# Design review: a nanobody against a clostridial DUF4258 protein

A lone tryptophan, set on a strand beside helices rich in aliphatic side chains, marked the binding site on this DUF4258 domain-containing protein from Clostridia. All structures and binding outcomes described here were computed, and none was measured in an experiment.

Target sequence: MNDFDIKMIKKLILKGQWLLSEHALDKLLERNLRIVDVLTSILNGEILEDYPDDPRGHSCLILGKKDNKYIHTVCGFQNKSLVIITSYIPELPKWIDERTRGGKYHE

Starting nanobody: EVQLVESGGGLVQPGRSLTLSCAASGFNIGKSLVGWYRQAPGKQRELVAAIFRRQLAYADSVKGRFTISRDNAKNSIYLQMNSLRPEDTALYYCAAEDLRELKDYWGQGTQVTVSS

The predicted pose of the binder on its target:
Amino acid sequence: MNDFDIKMIKKLILKGQWLLSEHALDKLLERNLRIVDVLTSILNGEILEDYPDDPRGHSCLILGKKDNKYIHTVCGFQNKSLVIITSYIPELPKWIDERTRGGKYHE
Amino acid sequence: EVQLVESGGGLVQPGRSLTLSCAASGFNIGKSLVGWYRQAPGKQRELVAAIFRRQLAYADSVKGRFTISRDNAKNSIYLQMNSLRPEDTALYYCAAEDLRELKDYWGQGTQVTVSS
């Protein structure tokens, strides 16, 4: 099993080798998350969870921070590019805090 | 220096159309996420429409009525607003995210007022 490497993810961002999934742009804008905030949070971030068995392909959850806000970003790979699948500010009830899942995880 | 200058706002009757323009200088919008936001008095700024590469996004409240477009040669973006409603009344801002420099930029806004 090959884990995601946070150093490689940061390198891809700095090289501009990334894209948004089909629905990610809509969701980021609805959540008032600017892409620059998401990218900045990843560059300061760490991999929090690994999802090797995601039906859409291997993905991971990155925990990062921008302007005193914690930001979660789910990333995968496609054709040598990083794919930003979704990003959000962790909130109840799904997340008790920035690192700890709440009750059921069906979201 | 980077500037975003909006124009095209005004007072119009419900059901009419307006086209907003935003001229960018000091950076290349073709590699940026660009969009339009609006803010009504006493409310938070909200998304209207955005373009990133080939992806488009619209607020649900404007889908089918508003169209965002971009002209890379003129370094400009536009918002065609059709079938305007009083609830579209707001200060409209052009915004750009320079994703190489990790900076965002905002214009000063252009007022759109939809009233009888």
């Amino acid at each position: 099993m090959n884990d995601f490497d946070i150093k490689m993810i940061k390198k891809l961002i700095l090289k501009g080798q990334w894209l948004l999934s089909e629905h990610a742009l809509d969701k980021l804008l609805e959540r008032n998350l600017r892409i620059v905030d998401v990218l900045t949070s990843i560059l300061n971030g760490e991999i929090l969870e690994d999802y090797p068995d995601d039906p859409r392909g291997h993905s991971c959850l990155i925990l990062g921070k921008k302007d005193n806000k914690y930001i979660h970003t789910v990333c995968g790979f496609q054709n040598k590019s990083l794919v930003i699948i979704t990003s959000y500010i962790p909130e109840l009830p799904k997340w008790i805090d920035e690192r700890t899942r709440g009750g059921k995880y069906h979201e | 220096e980077v500037q975003l200058v909006e124009s095209g706002g005004g007072l119009v009757q419900p059901g009419r159309s307006l086209t907003l323009s935003c001229a960018a200088s000091g950076f290349n919008i073709g590699k940026s996420l660009v969009g339009w936001y609006r803010q009504a008095p006493g409310k938070q700024r909200e998304l209207v429409a955005a373009i990133f590469r080939r992806q488009l996004a619209y607020a649900d409240s404007v889908k089918g009525r508003f169209t965002i477009s971009r002209d890379n040669a003129k370094n400009s973006i536009y918002l065609q607003m059709n079938s305007l409603r009083p609830e579209d009344t707001a200060l409209y801002y052009c915004a750009a995210e320079d994703l190489r420099e990790l900076k965002d930029y905002w214009g000063q806004g252009t007022q759109v007022t939809v009233s009888s």

Residues are numbered sequentially along each chain, not by an antibody scheme. Every substitution was made in the binder, and each variant was compared with the incumbent, the best design up to that point.

## 1. A50L/E97F

A50L/E97F gave a predicted loss and was dropped. In CDR2, A50 had grazed target L29, while E97 in CDR3 had hydrogen-bonded to the backbone of target I35 and V36. Phenylalanine cannot make those side-chain bonds, but the variant could not be placed reliably, and either substitution may have been responsible.

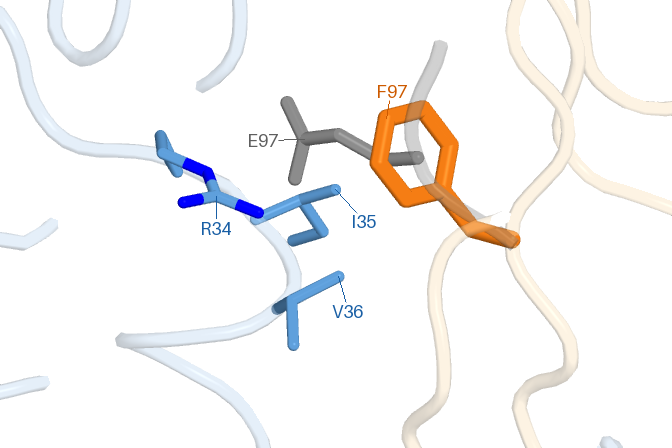
E97F beside target R34, I35 and V36, with the old side chain gray, the new one orange and target residues blue. Here and below, any dashes link polar atoms that lie close in one sampled model; some don't hold up in repeat predictions, and the text doesn't count them.

## 2. L33F

L33F was predicted to stabilize the complex and became the incumbent. Leucine at this CDR1 position had touched target I35, whereas phenylalanine reached L29 as well, probably covering more of the hydrophobic surface. Binder F52 also shifted, from target W18 and L20 to L25 and I35.

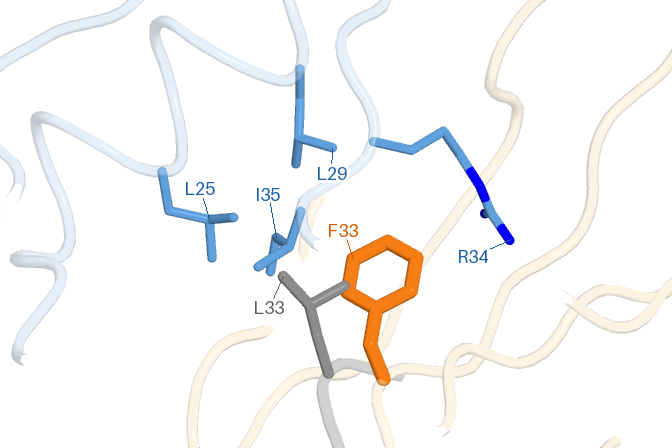
L33F among target L25, L29, R34 and I35.

## 3. E97R/L99M

A large predicted loss ruled out E97R/L99M. In the incumbent, E97 supplemented its backbone bonds with a salt bridge to target R34, and binder L99 lay against target W18, I35 and V36. No dependable model of the new complex emerged. Charge reversal beside R34 was a plausible cause, although methionine was not tested separately.

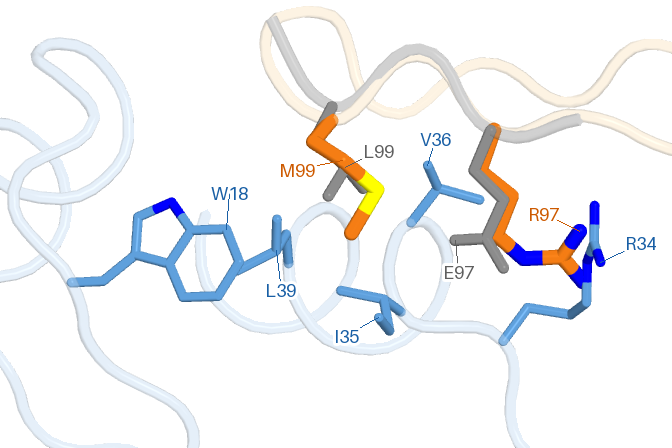
E97R/L99M laid onto the earlier pose, near target W18, R34, I35, V36 and L39.

## 4. A57G

A57G was predicted to destabilize the complex and was not kept. Alanine in this CDR2 position had skimmed target L29, and glycine made similarly faint contact with L25 and L29. Binder F33 lost target L29, while F52 moved back to target W18, suggesting that the missing methyl changed how the neighbouring side chains settled.

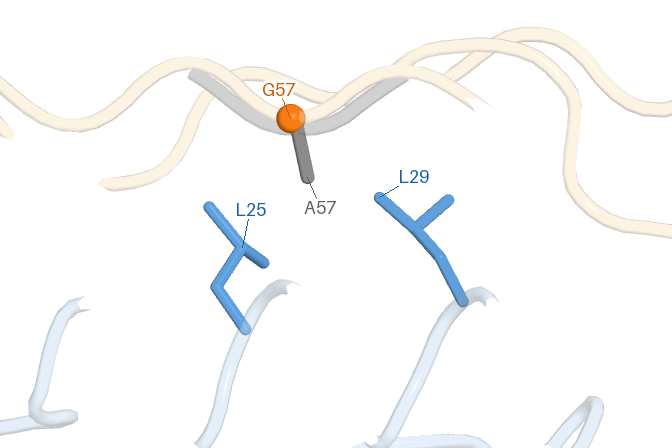
A57G near target L25 and L29, with the old binder laid onto the new pose.

## 5. L99V

Predicted binding was essentially unchanged by L99V, so the incumbent stayed. The shorter CDR3 side chain kept target W18 and I35 and exchanged V36 for L39. One set of hydrophobic contacts apparently served about as well as the other.

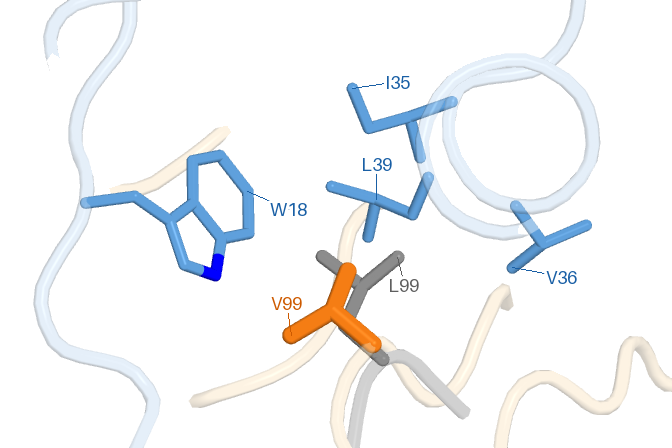
L99V against target W18, I35, V36 and L39.

## 6. R53P

R53P brought a large predicted loss and was rejected. This CDR2 arginine had only brushed target W18 and L20, and the variant had no reliable pose, so contacts did not explain the severity. Proline restricts the backbone and removes its amide hydrogen, which may have distorted the loop next to binder F52.

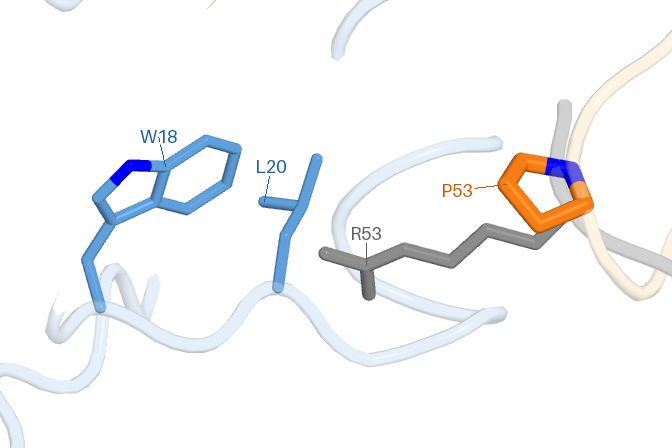
R53P laid onto the earlier pose, beside target W18 and L20.

## 7. Q55L/A57G

Together, Q55L/A57G produced a predicted loss, leaving the incumbent in place. Leucine at CDR2 position 55 retained glutamine's contact with target E22 but gave up its hydrogen bond to D26. Binder G57 again barely met the target, and F33 lost target L29, as it had with A57G alone.

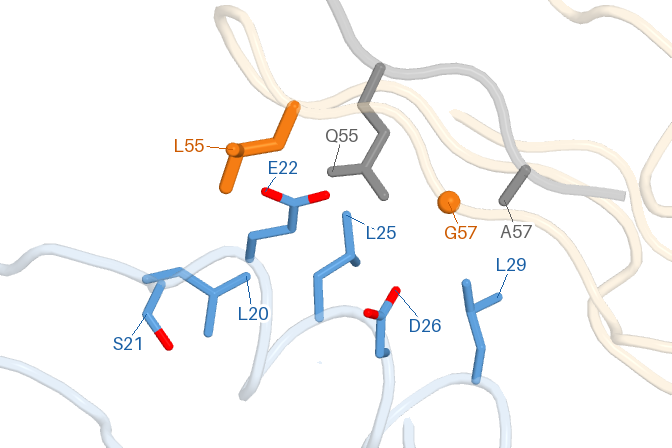
Q55L/A57G with target L20, S21, E22, L25, D26 and L29.

## 8. A95D/L99V

A95D/L99V made no appreciable predicted difference and was set aside. At the base of CDR3, aspartate lost alanine's faint contact with target R34, while binder V99 again reached target W18, I35 and L39. The salt bridge from binder E97 to target R34 disappeared, hinting that it was dispensable while the backbone bonds remained.

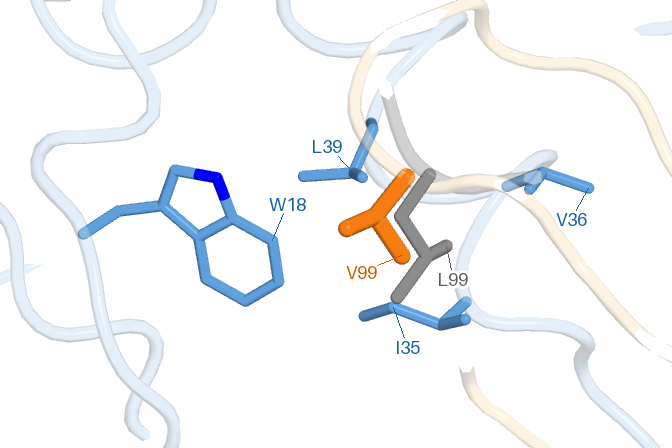
L99V surrounded by target W18, I35, V36 and L39.

## 9. A95Q/E97D

A95Q/E97D was predicted to destabilize the complex and was discarded. Binder Q95 found no steady partner. D97 touched only target V36, losing the salt bridge and the backbone hydrogen bonds. Aspartate keeps glutamate's charge but is one methylene shorter, so reach probably mattered, though A95Q may have contributed.

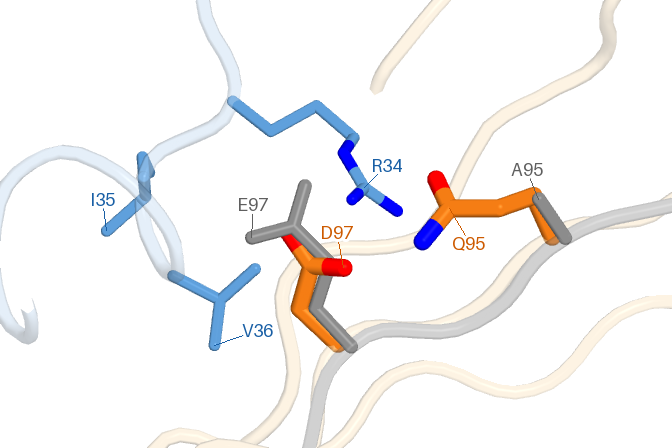
A95Q/E97D facing target R34, I35 and V36.

## 10. Q55R/E97W

The predicted loss from Q55R/E97W was large, and the incumbent stood. The substitutions replaced the glutamine bonded to target D26 and the glutamate bonded to the backbone of target I35 and V36. A bulky indole seemed ill suited to the latter role, but no trustworthy pose was available to show this.

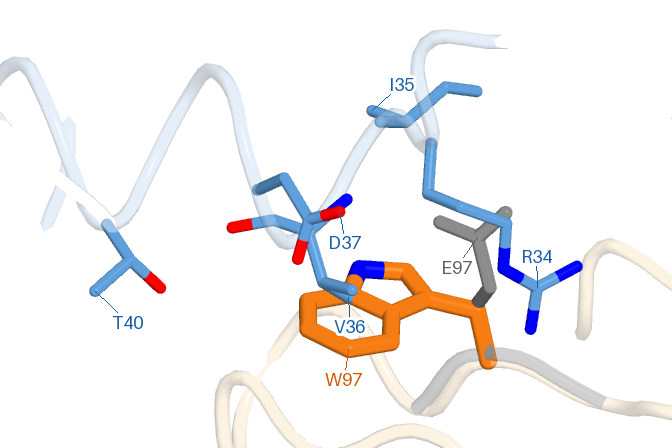
E97W laid onto the earlier pose, near target R34, I35, V36, D37 and T40.

## 11. Q55W/E97M

Q55W/E97M was predicted to destabilize the complex severely and was also dropped. The same polar side chains were removed, and the binding geometry was again uncertain. Methionine is long and flexible like glutamate but lacks its carboxylate, so reach alone was probably insufficient. The effect of Q55W could not be separated.

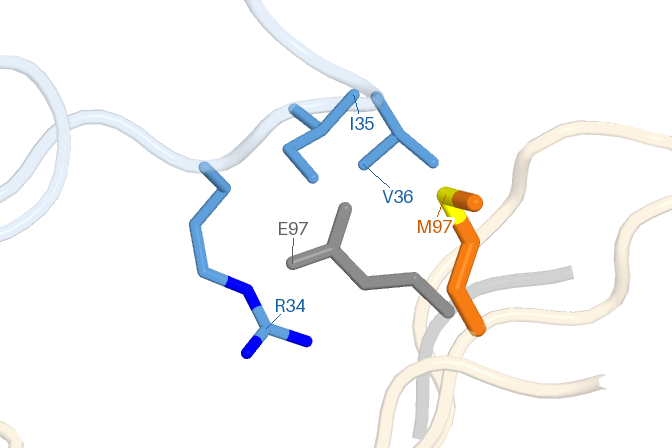
E97M laid onto the earlier pose, beside target R34, I35 and V36.

## 12. Q55L/L99V

Q55L/L99V delivered a predicted gain, and both substitutions joined L33F in the incumbent. Binder L55 kept target E22 without the bond to D26, and V99 traded target V36 for L39. Binder F52 returned to target W18 and L20, while A57 settled against target L25. Since L99V alone had been neutral with much the same rearrangement, Q55L appeared to help in its company, for reasons the contacts left unclear.

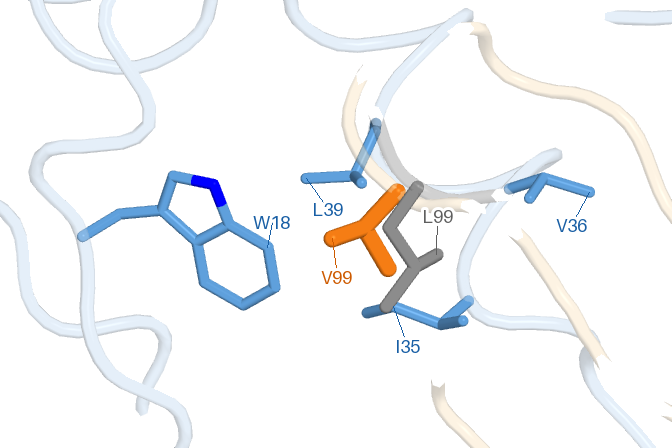
L99V next to target W18, I35, V36 and L39.

## 13. A57G

A57G was predicted to stabilize this complex and was carried forward. Glycine loosened the direct contact with target L25, but binder F33 gained target L28 and L55 gained target L20. Removing the methyl may have let these larger side chains seat more closely.

The same substitution had given a predicted loss in variant 4, so its value depended on context. This design also differed from variant 7 only by L99V, indicating that valine mattered once L55 and G57 were present.

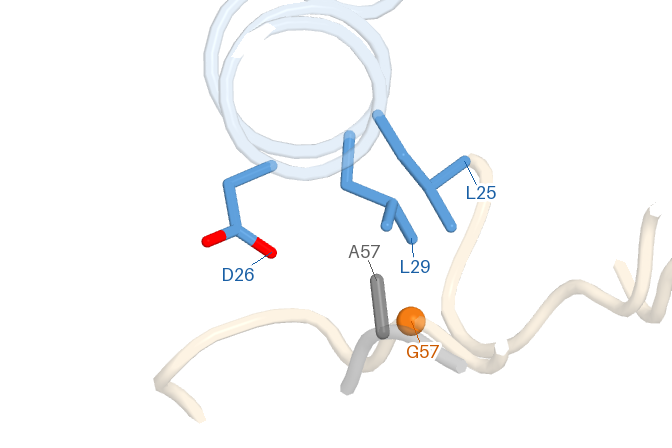
A57G alongside target L25, D26 and L29.

## 14. F33P

With F33P came a large predicted loss, and phenylalanine was retained. Its ring had spanned target L25, L28 and I35, of which proline reached only I35. Contacts from binder L47, L55 and V99 were lost too, consistent with a disturbance spreading beyond CDR1.

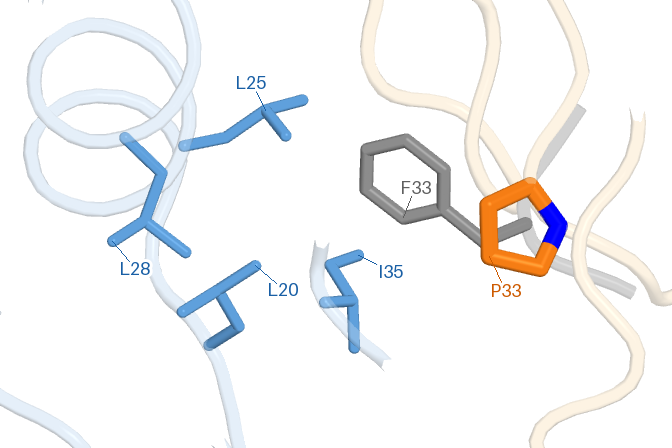
F33P among target L20, L25, L28 and I35.

## 15. V34L/D104V

V34L/D104V yielded a predicted gain and became the incumbent. In CDR3, valine replaced a salt bridge to target R34 with packing against R34 and V36. Exposed salt bridges often contribute little, so nonpolar contact may have been worth more. Binder position 34 in CDR1 had no steady target contact before or after, but an indirect contribution remained possible.

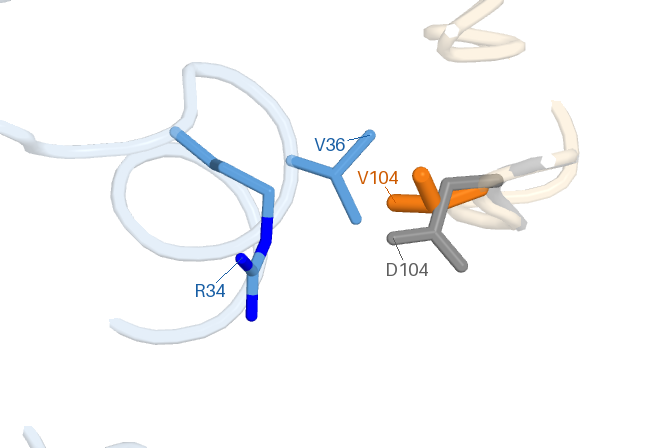
D104V beside target R34 and V36.

## 16. A50V

A50V was predicted to destabilize the complex strongly and was rejected. Valine pressed against target L25 and L29, which alanine had only grazed, yet binder F52 lost target L20. The added bulk probably held CDR2 away from a better fit.

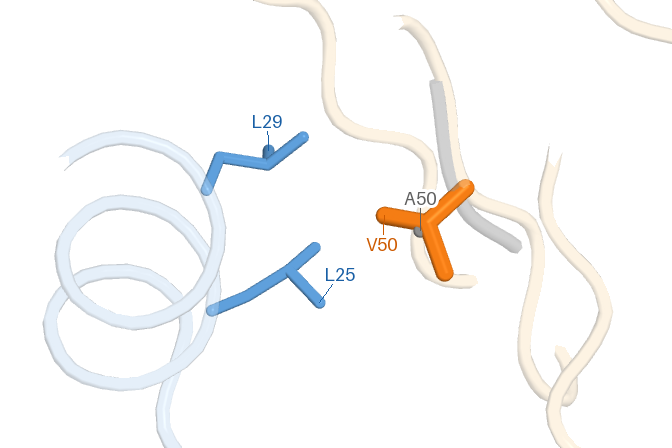
A50V facing target L25 and L29.

## 17. R100T

R100T left predicted stability about level and was not adopted. The CDR3 arginine had hydrogen-bonded to the backbone of target L14 and rested against G16, whereas threonine made no lasting contact. Those interactions apparently added little.

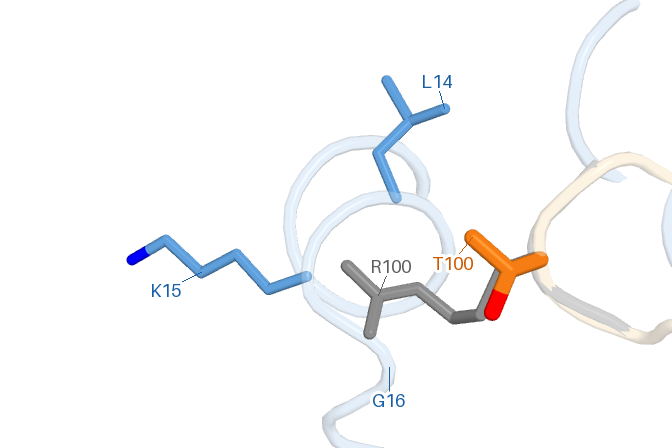
R100T near target L14, K15 and G16.

## 18. A50L/K103V

A50L/K103V ended in a large predicted loss, so the incumbent remained. Binder L50 packed against target L25 and L29, and F52 again lost target L20. CDR3 position 103 scarcely met target V36 with either side chain. The resemblance to A50V pointed to crowding at position 50, although K103V was never tested alone.

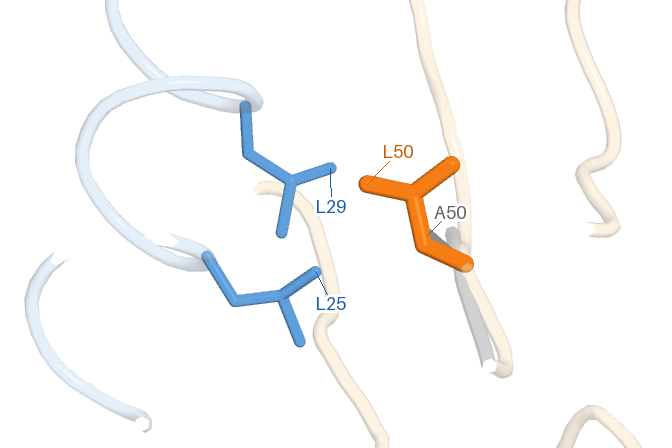
A50L against target L25 and L29.

## The resulting design

The best design was variant 15, which carried L33F/V34L/Q55L/A57G/L99V/D104V. It showed a large predicted gain over the starting nanobody, with a confidently modelled interface.

Final nanobody: EVQLVESGGGLVQPGRSLTLSCAASGFNIGKSFLGWYRQAPGKQRELVAAIFRRLLGYADSVKGRFTISRDNAKNSIYLQMNSLRPEDTALYYCAAEDVRELKVYWGQGTQVTVSS

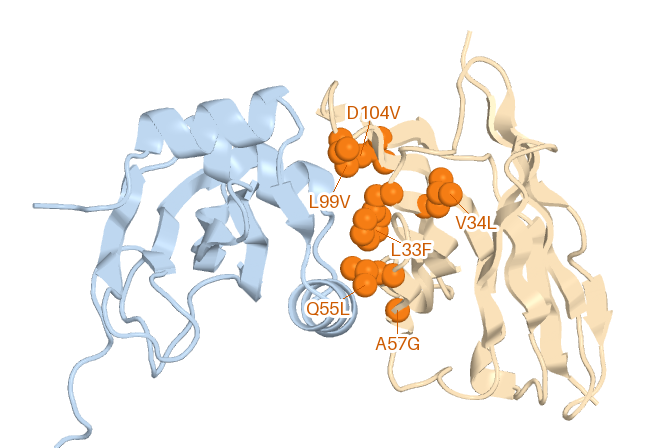
The final complex, with the target pale blue, the binder pale orange and side chains that differ from the start as orange spheres.

## What the predictions favored

The predictions favored broad hydrophobic packing around a polar anchor. That anchor was binder E97, whose carboxylate reached the backbone of target I35 and V36 at the start of a helix. Every variant replacing it gave a predicted loss, although each also carried a second substitution.

Aromatic rings covered the hydrophobic face, with binder F33 on target L25, L28 and I35, and F52, which was never varied, on target W18 and L20. Binder L55, G57 and V99 were favored as a combination of two aliphatic side chains and a minimal residue. Nonpolar V104, introduced with binder L34, suited the surface around target R34 and V36, while binder position 100 tolerated the loss of its contacts.

The models argued against replacing binder E97, placing proline at 33 or 53, or enlarging A50 to valine or leucine, where closer contact with target L25 and L29 came with much weaker predicted binding.